Interface edits in a minibinder designed against an Actinomycetes biotin ligase

The target is biotin--[biotin carboxyl-carrier protein] ligase from Actinomycetes, or a domain of it: MTAATASSPGDPGPSGTSRPPLDASALERALVRPGGLWRTVEVLPEVGSTNSELLERAGAGEPAGVVLATDHQTAGRGRLDRGFATPARAALTLSVLVRPATSPARLGWLPLLMGVAAVRTLRGGPGVPAVLKWPNDVLAADSEHKLAGILSEAAFPHAQPSGGAGGAGVGVVIGIGLNVAQRRDELPVETATSLALCGAPGADRQRLAEALPEEFEALYSAWSAVGGDAAASGLAEEYRACCTTLGRRVRVHLPGGRELHGEATGVDAEGRLALRADTGEEHLLSAGDIVHLRPAGT

The starting design is a 72-residue minibinder: MIEEYAKLAVLSFLGNGNNLSNVKQFLDYYGIKDLDEAVELLASAAADVFDEEEVKEEFKKKFKKYLEKEEK

Folding the sequences together gives this model.
């Protein structure tokens, strides 16, 4: 017989760090302002996926300006059919719904914009140096281990207006899962990390939940004001400064087992990666799984 | 334009975790009911990332299976 002490449900982690739930009322007070972008702020104690939930609501006509967060995502979605598993109250998991008036050719910038918002948030509050890996990853700058994943999806209305323009048009849901309090044994892979493991064990999910949508709003408003032109809004310059993929040799994994090797040279007006392949061929890529082949700055 | 949204839908399907309901929502929004028409549009829209014939085969296989599950 072993006299093991069993943990109660909801206990803080072994380090003694509390994992309180998000406070929806405080979040709403922080984010909802007259004339601001955010209209509706919700926290679900648990949900399959915040992106999936908002996509269903957007299809049913939900207006822009929603922030939907959860304490526990049970069926999170990642790129290339990878799950995004996380313990309850360890990550900041949220999605936002916007309905940009821009050309759909500009929408590729939205996941990159969320990445810049995340970098601003992490450098500002917890003081964690973060960089971006095109197109969807937030990395700790020193280890290049993944702190967050971003997933942007178009939201198509269920009902096609038959003769009017009264229905909502196509929207965009942008979700982010940011690792905050996870211990090493709570992370799914060795190349993942958390703010707690990056020297910020006191990082506060509530303050991050308040800061991140505010940073997104600032970037999104500037970008929208110039018709989604990332160069004109300053977004493209800020992204280049944050993106460690640019200027590096990379291997790009494409669907069907295809690979490209070359140098990542820039990001175009649509948010596509410019790649100069080793064959000399130039590519513009809307997606791909990037592997950095040399350290930053070499 | 429809081609740019088609690319976003293919990225949801092949790049963003097999979100087949998002592809169905795209097709319903534009009133595309013919599977062959859908396949041609989706394959050409994302040709910068995906091989067109592979998109056609993967889409037909996965979307057919998705529709069969919805009938149950």
């Amino acid at each position: 017989m072993t006299a093991a002490t069993a943990s109660s449900p909801g206990d803080p982690g072994p380090s003694g760090t509390s994992r309180p739930p998000l406070d929806a009322s405080a979040l709403e007070r922080a984010l909802v302002r007259p004339g601001g972008l955010w209209r509706t702020v919700e926290v679900l104690p648990e949900v399959g996926s915040t992106n999936s939930e908002l996509l269903e609501r957007a299809g049913a006509g939900e207006p822009a300006g929603v922030v939907l967060a959860t304490d526990h995502q049970t069926a999170g979605r990642g790129r290339l059919d990878r799950g995004f598993a996380t313990p309850a109250r360890a990550a900041l998991t949220l999605s936002v719904l916007v309905r940009p008036a821009t050309s759909p050719a500009r929408l590729g910038w939205l996941p990159l914009l969320m990445g810049v918002a995340a970098v601003r948030t992490l450098r500002g509050g917890p003081g964690v140096p973060a960089v971006l890996k095109w197109p969807n990853d937030v990395l700790a700058a020193d280890s290049e281990h993944k702190l967050a994943g971003i997933l942007s999806e178009a939201a198509f209305p269920h009902a096609q207006p038959s003769g009017g323009a009264g229905g909502a048009g196509v929207g965009v849901v942008i979700g982010i899962g940011l690792n905050v309090a996870q211990r090493r044994d709570e992370l799914p892979v060795e190349t993942a990390t958390s703010l707690a493991l990056c020297g910020a064990p006191g990082a506060d999910r509530q303050r991050l939940a308040e800061a991140l949508p505010e940073e997104f709003e600032a970037l999104y408003s500037a970008w929208s004001a110039v018709g989604g032109d990332a160069a004109a809004s300053g977004l493209a310059e800020e992204y280049r400064a944050c993106c460690t993929t640019l200027g590096r040799r990379v291997r790009v994994h494409l669907p069907g087992g295809r690979e490209l090797h070359g140098e990542a040279t820039g990001v175009d007006a649509e948010g596509r990666l410019a790649l100069r392949a080793d064959t000399g061929e130039e590519h513009l890529l809307s997606a791909g799984d990037i592997v950095h082949l040399r350290p930053a700055g070499t | 334009m429809i081609e740019e949204y088609a690319k976003l839908a293919v990225l949801s399907f092949l790049g963003n975790g097999n979100n087949l309901s998002n592809v169905k929502q795209f097709l319903d929004y534009y009133g595309i009911k013919d599977l062959d028409e859908a396949v041609e549009l989706l394959a050409s829209a994302a040709a910068d990332v995906f091989d067109e014939e592979e998109v056609k085969e993967e889409f037909k296989k996965k979307f057919k299976k998705y529709l069969e599950k919805e009938e149950k």

Binder helix 1 lies against target Pro104, Leu107, Leu151 and Ala154. Helix 2 gathers around target Phe156, while the end of helix 3 and the following loop meet target Pro255 and Ser286.

All structures and binding outcomes here are computed rather than measured. Each trial edits binder residues in the baseline, the best design so far.

Trial 1. With Glu4 to Asp and Phe26 to Leu, predicted affinity falls relative to the baseline. Asp4 still rests on target Pro104 and Ala105, and Leu26 on target Phe156, but binder Asn19 loses its hydrogen bond to target Glu153. Leucine may be a poor substitute for ring-against-ring packing, although neither edit is tested alone.

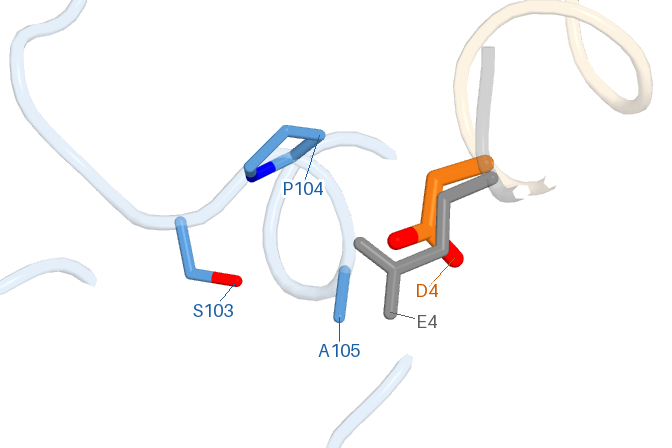
Glu4 to Asp beside target Pro104 and Ala105, with the old side chain gray, the new one orange and target residues blue. These views use one predicted model apiece and draw its polar contacts as dashes; some don't hold up in repeat predictions, and the text doesn't count them.

Trial 2. With Leu8 to Tyr and Asn19 to Tyr, the binder is predicted to bind less tightly. Tyr8 keeps the leucine's packing and adds hydrogen bonding to the backbone of target Leu107 and Gly108. Loop residue 19 trades its hydrogen bond with target Glu153 for one with target Arg77. These contacts do not explain the decline.

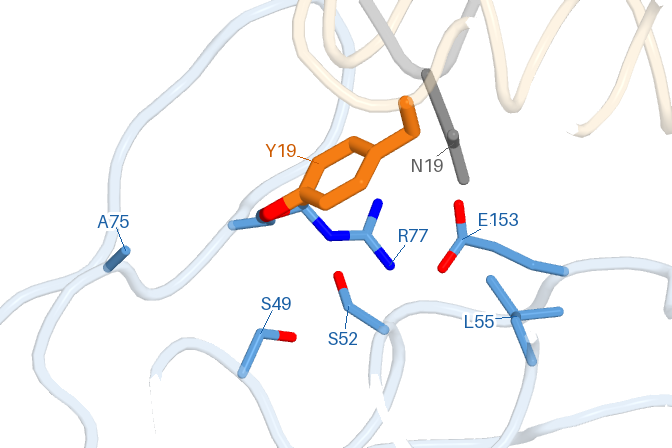
Asn19 to Tyr near target Leu55, Arg77 and Glu153.

Trial 3. The variant carrying Gln25 to Met and Phe26 to Glu is classified by prediction as strongly affinity-reducing. Both original helix 2 residues lie against target Phe156, whereas the variant cannot be placed reliably on the target. Putting a carboxylate against that nonpolar ring is a plausible cause.

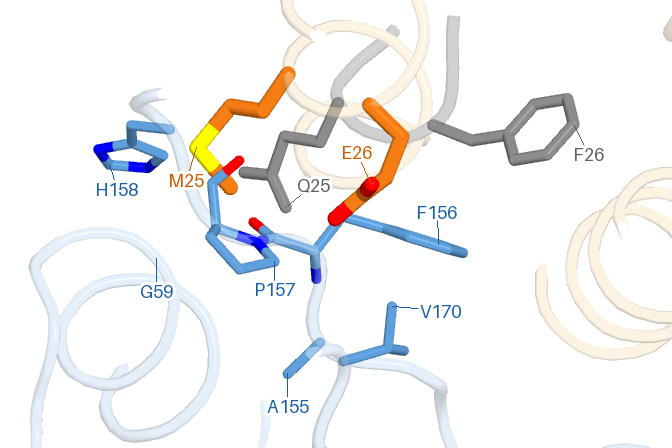
Gln25 to Met and Phe26 to Glu, laid onto the earlier design's pose, near target Phe156 and Pro157.

Trial 4. The computed verdict on Asn16 to Trp and Asn22 to Asp is greatly reduced binding. The binder shifts, and residue 16 leaves target Arg77 and Leu151 for target Leu107, Pro111, Ser152 and Glu153. Asp22 keeps the hydrogen bond to the backbone of target Ala154 but sits near the acidic target Glu153. Both bulk and charge repulsion may contribute.

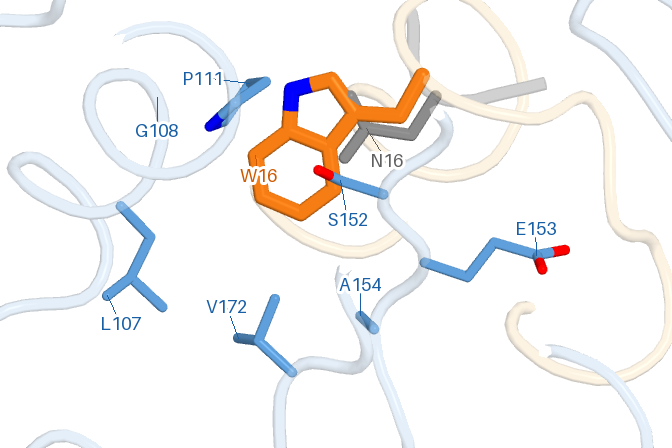
Asn16 to Trp near target Leu107, Pro111 and Glu153, with the old binder laid onto the new pose.

Trial 5. Benchmarked against the baseline, the variant with Ser12 to Tyr and Asn19 to Phe ranks far lower for predicted binding. Ser12 only grazes target Glu153, while Tyr12 presses on target Leu151 and Ser152. Phe19 cannot replace the asparagine's hydrogen bond and finds no stable partner. Binder Leu8 and Asn22 lose contacts with target Ala154, suggesting that the tyrosine crowds this strand.

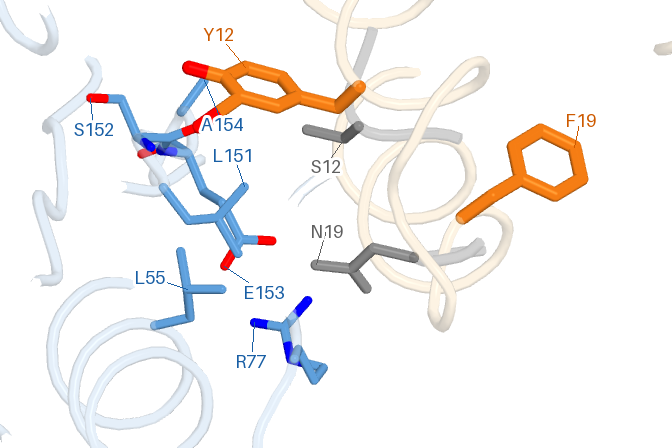
Ser12 to Tyr and Asn19 to Phe near target Arg77, Leu151, Ser152 and Glu153.

Trial 6. On this prediction, Tyr5 to Ile and Phe26 to Glu would make binding much weaker. In the baseline, Tyr5 spans target Pro104, Phe156 and Val170, a nonpolar patch that Phe26 also touches. The variant has no dependable bound arrangement, possibly because this patch loses both aromatic partners and faces a new charge.

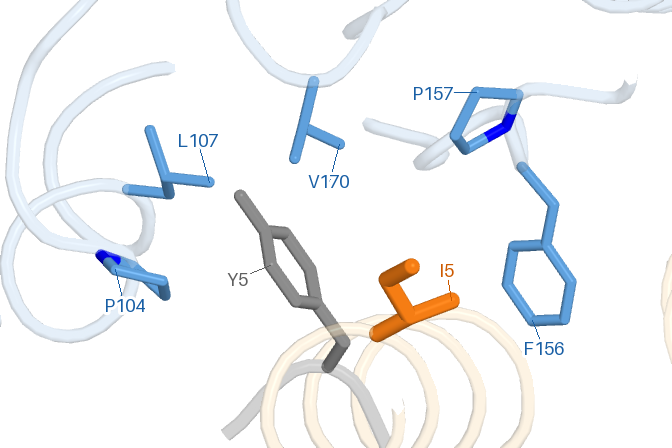
Tyr5 to Ile near target Pro104, Phe156 and Val170.

Trial 7. For the variant with Asn22 to Ser and Val49 to Glu, predicted affinity rises. Ser22 gives up packing against target Phe156 but keeps the hydrogen bond to the backbone of target Ala154. Where Val49 simply rests on target Ser286 and Ala287, Glu49 forms a salt bridge with target Arg272, lies along target Leu285 and hydrogen-bonds to the backbone and side chain of target Ser286. This polar site plausibly suits a carboxylate, though the edits' effects are not separated. Both enter the baseline.

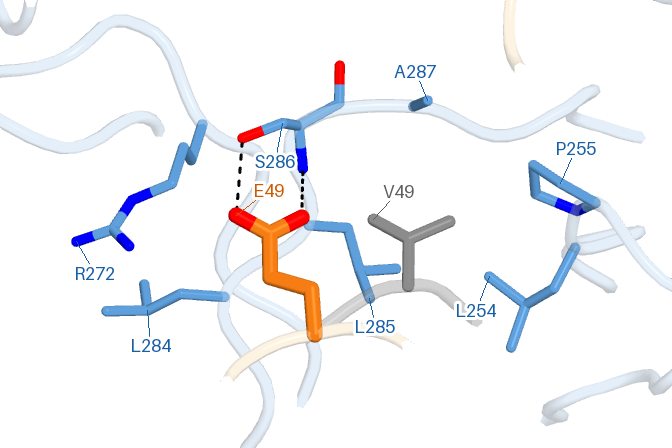
Val49 to Glu near target Arg272, Leu285 and Ser286.

Trial 8. With Gln25 to Arg and Phe26 to Asp, the binder is expected to bind far less tightly. Baseline Gln25 packs against target Leu55 and Phe156 and hydrogen-bonds to their backbones, while Phe26 also meets target Phe156. No convincing complex emerges for the variant, again implicating an acid at position 26.

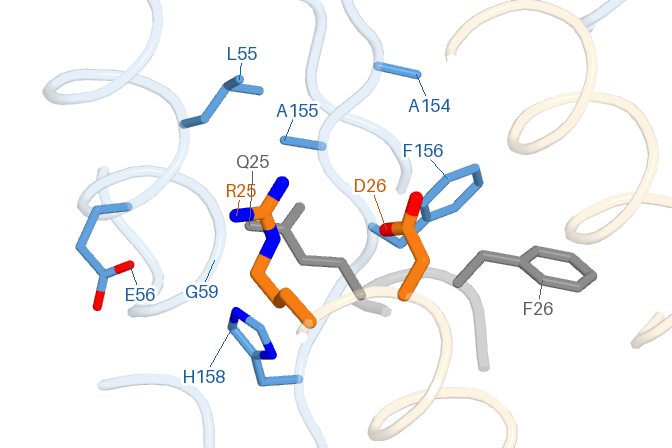
Gln25 to Arg and Phe26 to Asp near target Leu55 and Phe156.

Trial 9. Leu8 to Glu with Phe50 to Asn has a computed classification of affinity-reducing. Residue 8 stays on target Leu107 but loses target Pro104, and residue 50 moves from target Pro255 to target His283. Neighboring binder Glu49 stops hydrogen-bonding to target Ser286. Polar replacements probably match these nonpolar surfaces poorly.

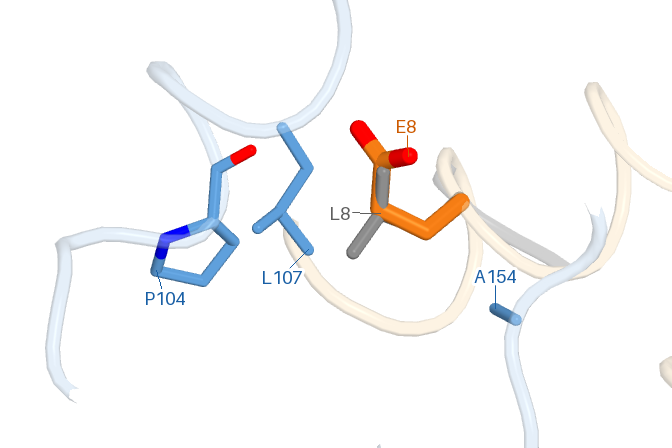
Leu8 to Glu near target Pro104, Leu107 and Ala154.

Trial 10. The modelled verdict on Leu14 to Val and Ser22 to Lys is sharply reduced binding. Val14 retains contact with target Pro255. Lys22 lies against target Leu55 instead of bonding to the backbone of target Ala154, and binder Leu8 loses its packing. Lysine may be too long to serve the backbone site.

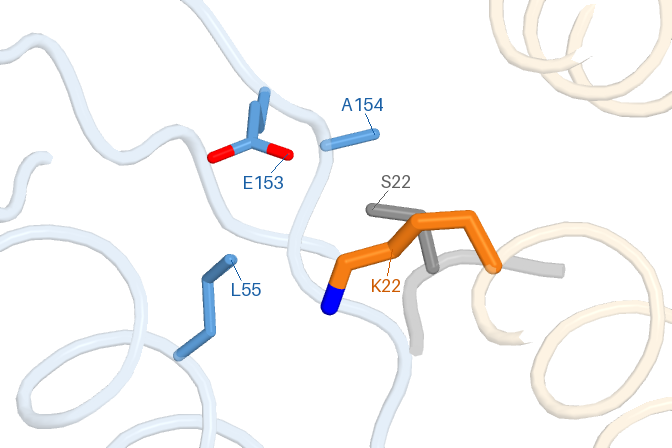
Ser22 to Lys near target Leu55, Glu153 and Ala154.

Trial 11. Against the baseline, the variant with Asn16 to Ser and Asp51 to Glu ranks higher for predicted binding. Ser16 stays against target Leu151 without the asparagine's hydrogen bond to the backbone of target Ser152. Asp51 only brushes target Arg258, and Glu51 has no consistent partner. The benefit may be indirect: binder Glu52 gains a salt bridge with target Arg258, and binder Phe59 settles on target Pro255. Binder Lys7 no longer sits near the like-charged target Arg272, although binder Glu49 also loses its salt bridge there. Both edits are carried forward.

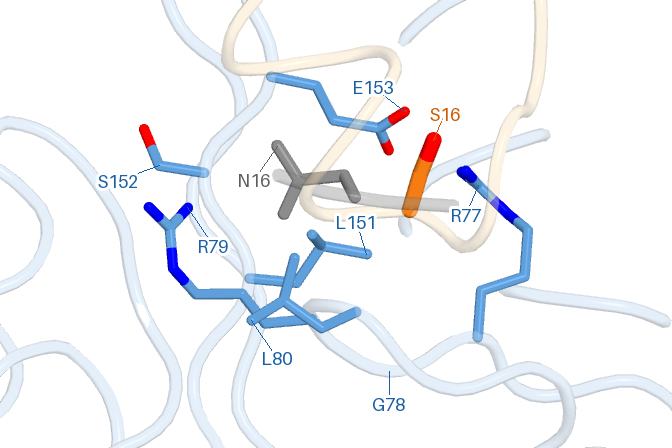
Asn16 to Ser near target Arg77, Leu151 and Ser152.

Trial 12. As predicted, binding with Asn19 to Trp and Ser21 to Tyr would be much weaker. Asn19 rests on target Arg77, but Trp19 makes no lasting contact. Tyr21 keeps the serine's contact with target Leu55 and adds target Glu56, while binder Ser12 and Ser16 lose packing on the target strand. The larger rings may disturb the seating of helix 1.

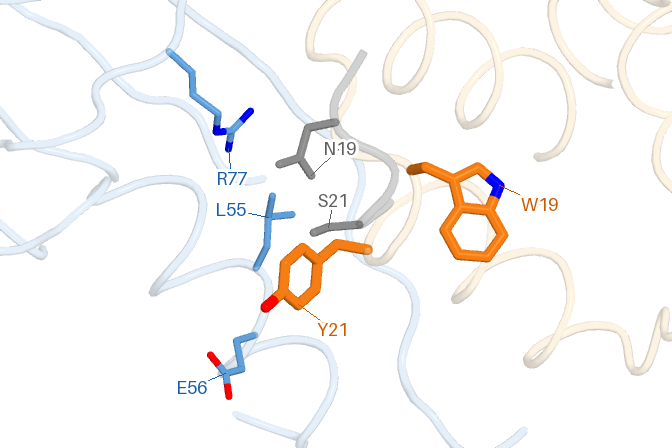
Asn19 to Trp and Ser21 to Tyr near target Leu55, Glu56 and Arg77.

Trial 13. For the variant with Glu52 to Asp and Glu58 to Tyr, predicted affinity stays about level. Asp52 preserves the salt bridge with target Arg258. In helix 4, Glu58 scarcely reaches target Gly256, whereas Tyr58 packs against it and target Pro255. Binder Leu14 loses contact with that proline, perhaps offsetting the gain. The baseline is retained.

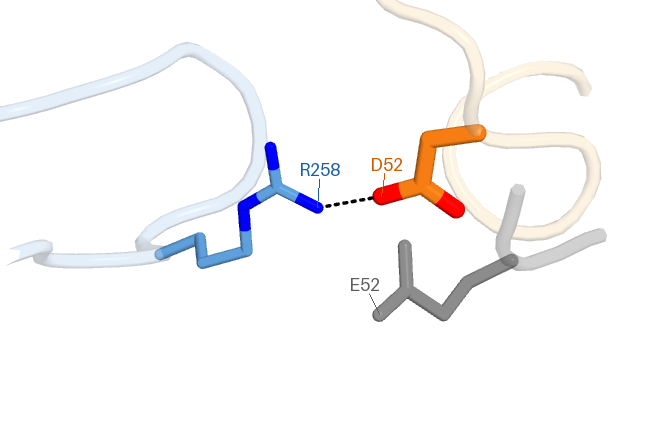
Glu52 to Asp beside target Arg258.

Trial 14. With Ser12 to Glu and Glu49 to Asp, the binder is predicted to bind far less tightly. Glu12 loses the serine's hydrogen bond to the backbone of target Ala154 and lies against target Ser152 and Glu153, where the acids may repel. The shorter Asp49 still hydrogen-bonds to the side chain of target Ser286 but loses its backbone bond and the packing on target Leu285. Either edit could be responsible.

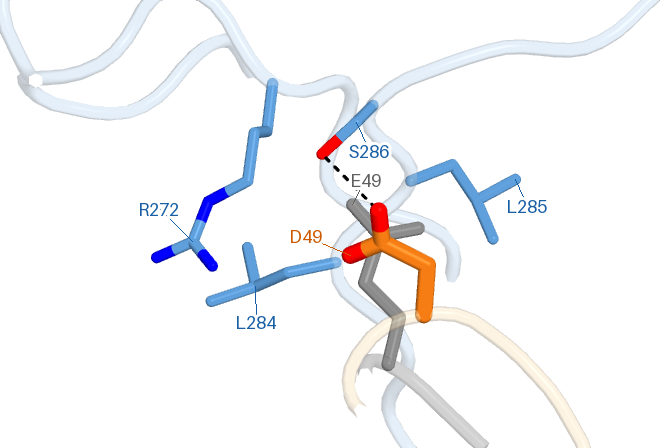
Glu49 to Asp near target Arg272, Leu285 and Ser286.

The best design is that of trial 11, combining Asn16 to Ser, Asn22 to Ser, Val49 to Glu and Asp51 to Glu. Its predicted binding is far better than the starting design's, and its interface is modelled with confidence.

Final sequence: MIEEYAKLAVLSFLGSGNNLSSVKQFLDYYGIKDLDEAVELLASAAADEFEEEEVKEEFKKKFKKYLEKEEK

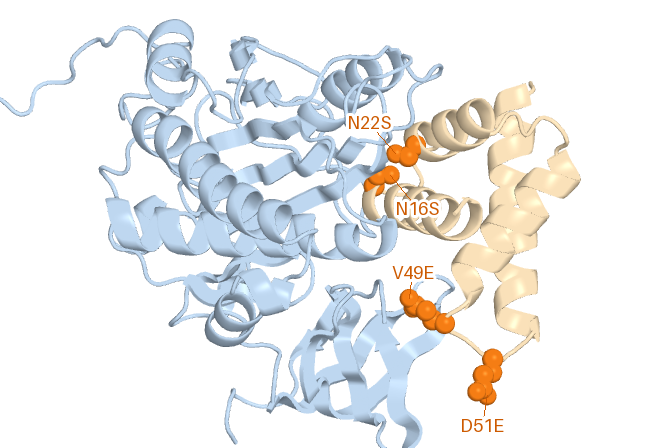
The final complex, with the target pale blue, the binder pale orange and side chains that differ from the start as orange spheres.

Because edits come in pairs, preferences at single positions remain inferences. The predictions favor aromatic binder residues at 5, 26 and 29 around target Phe156, leucine at 8 against target Pro104 and Leu107, and nonpolar residues at 14, 50 and 59 near target Leu254 and Pro255. Along the target strand from Leu151 to Ala154, they favor small, neutral polar side chains at 12, 16 and 22, with 12 and 22 bonding to the backbone. They also favor glutamate at 49, long enough to engage target Leu285 and Ser286, and an acid at 52 facing target Arg258. They disfavor acids at 26 most consistently, along with charges at 8, 12 or 22 and large rings at 12, 16 or 19.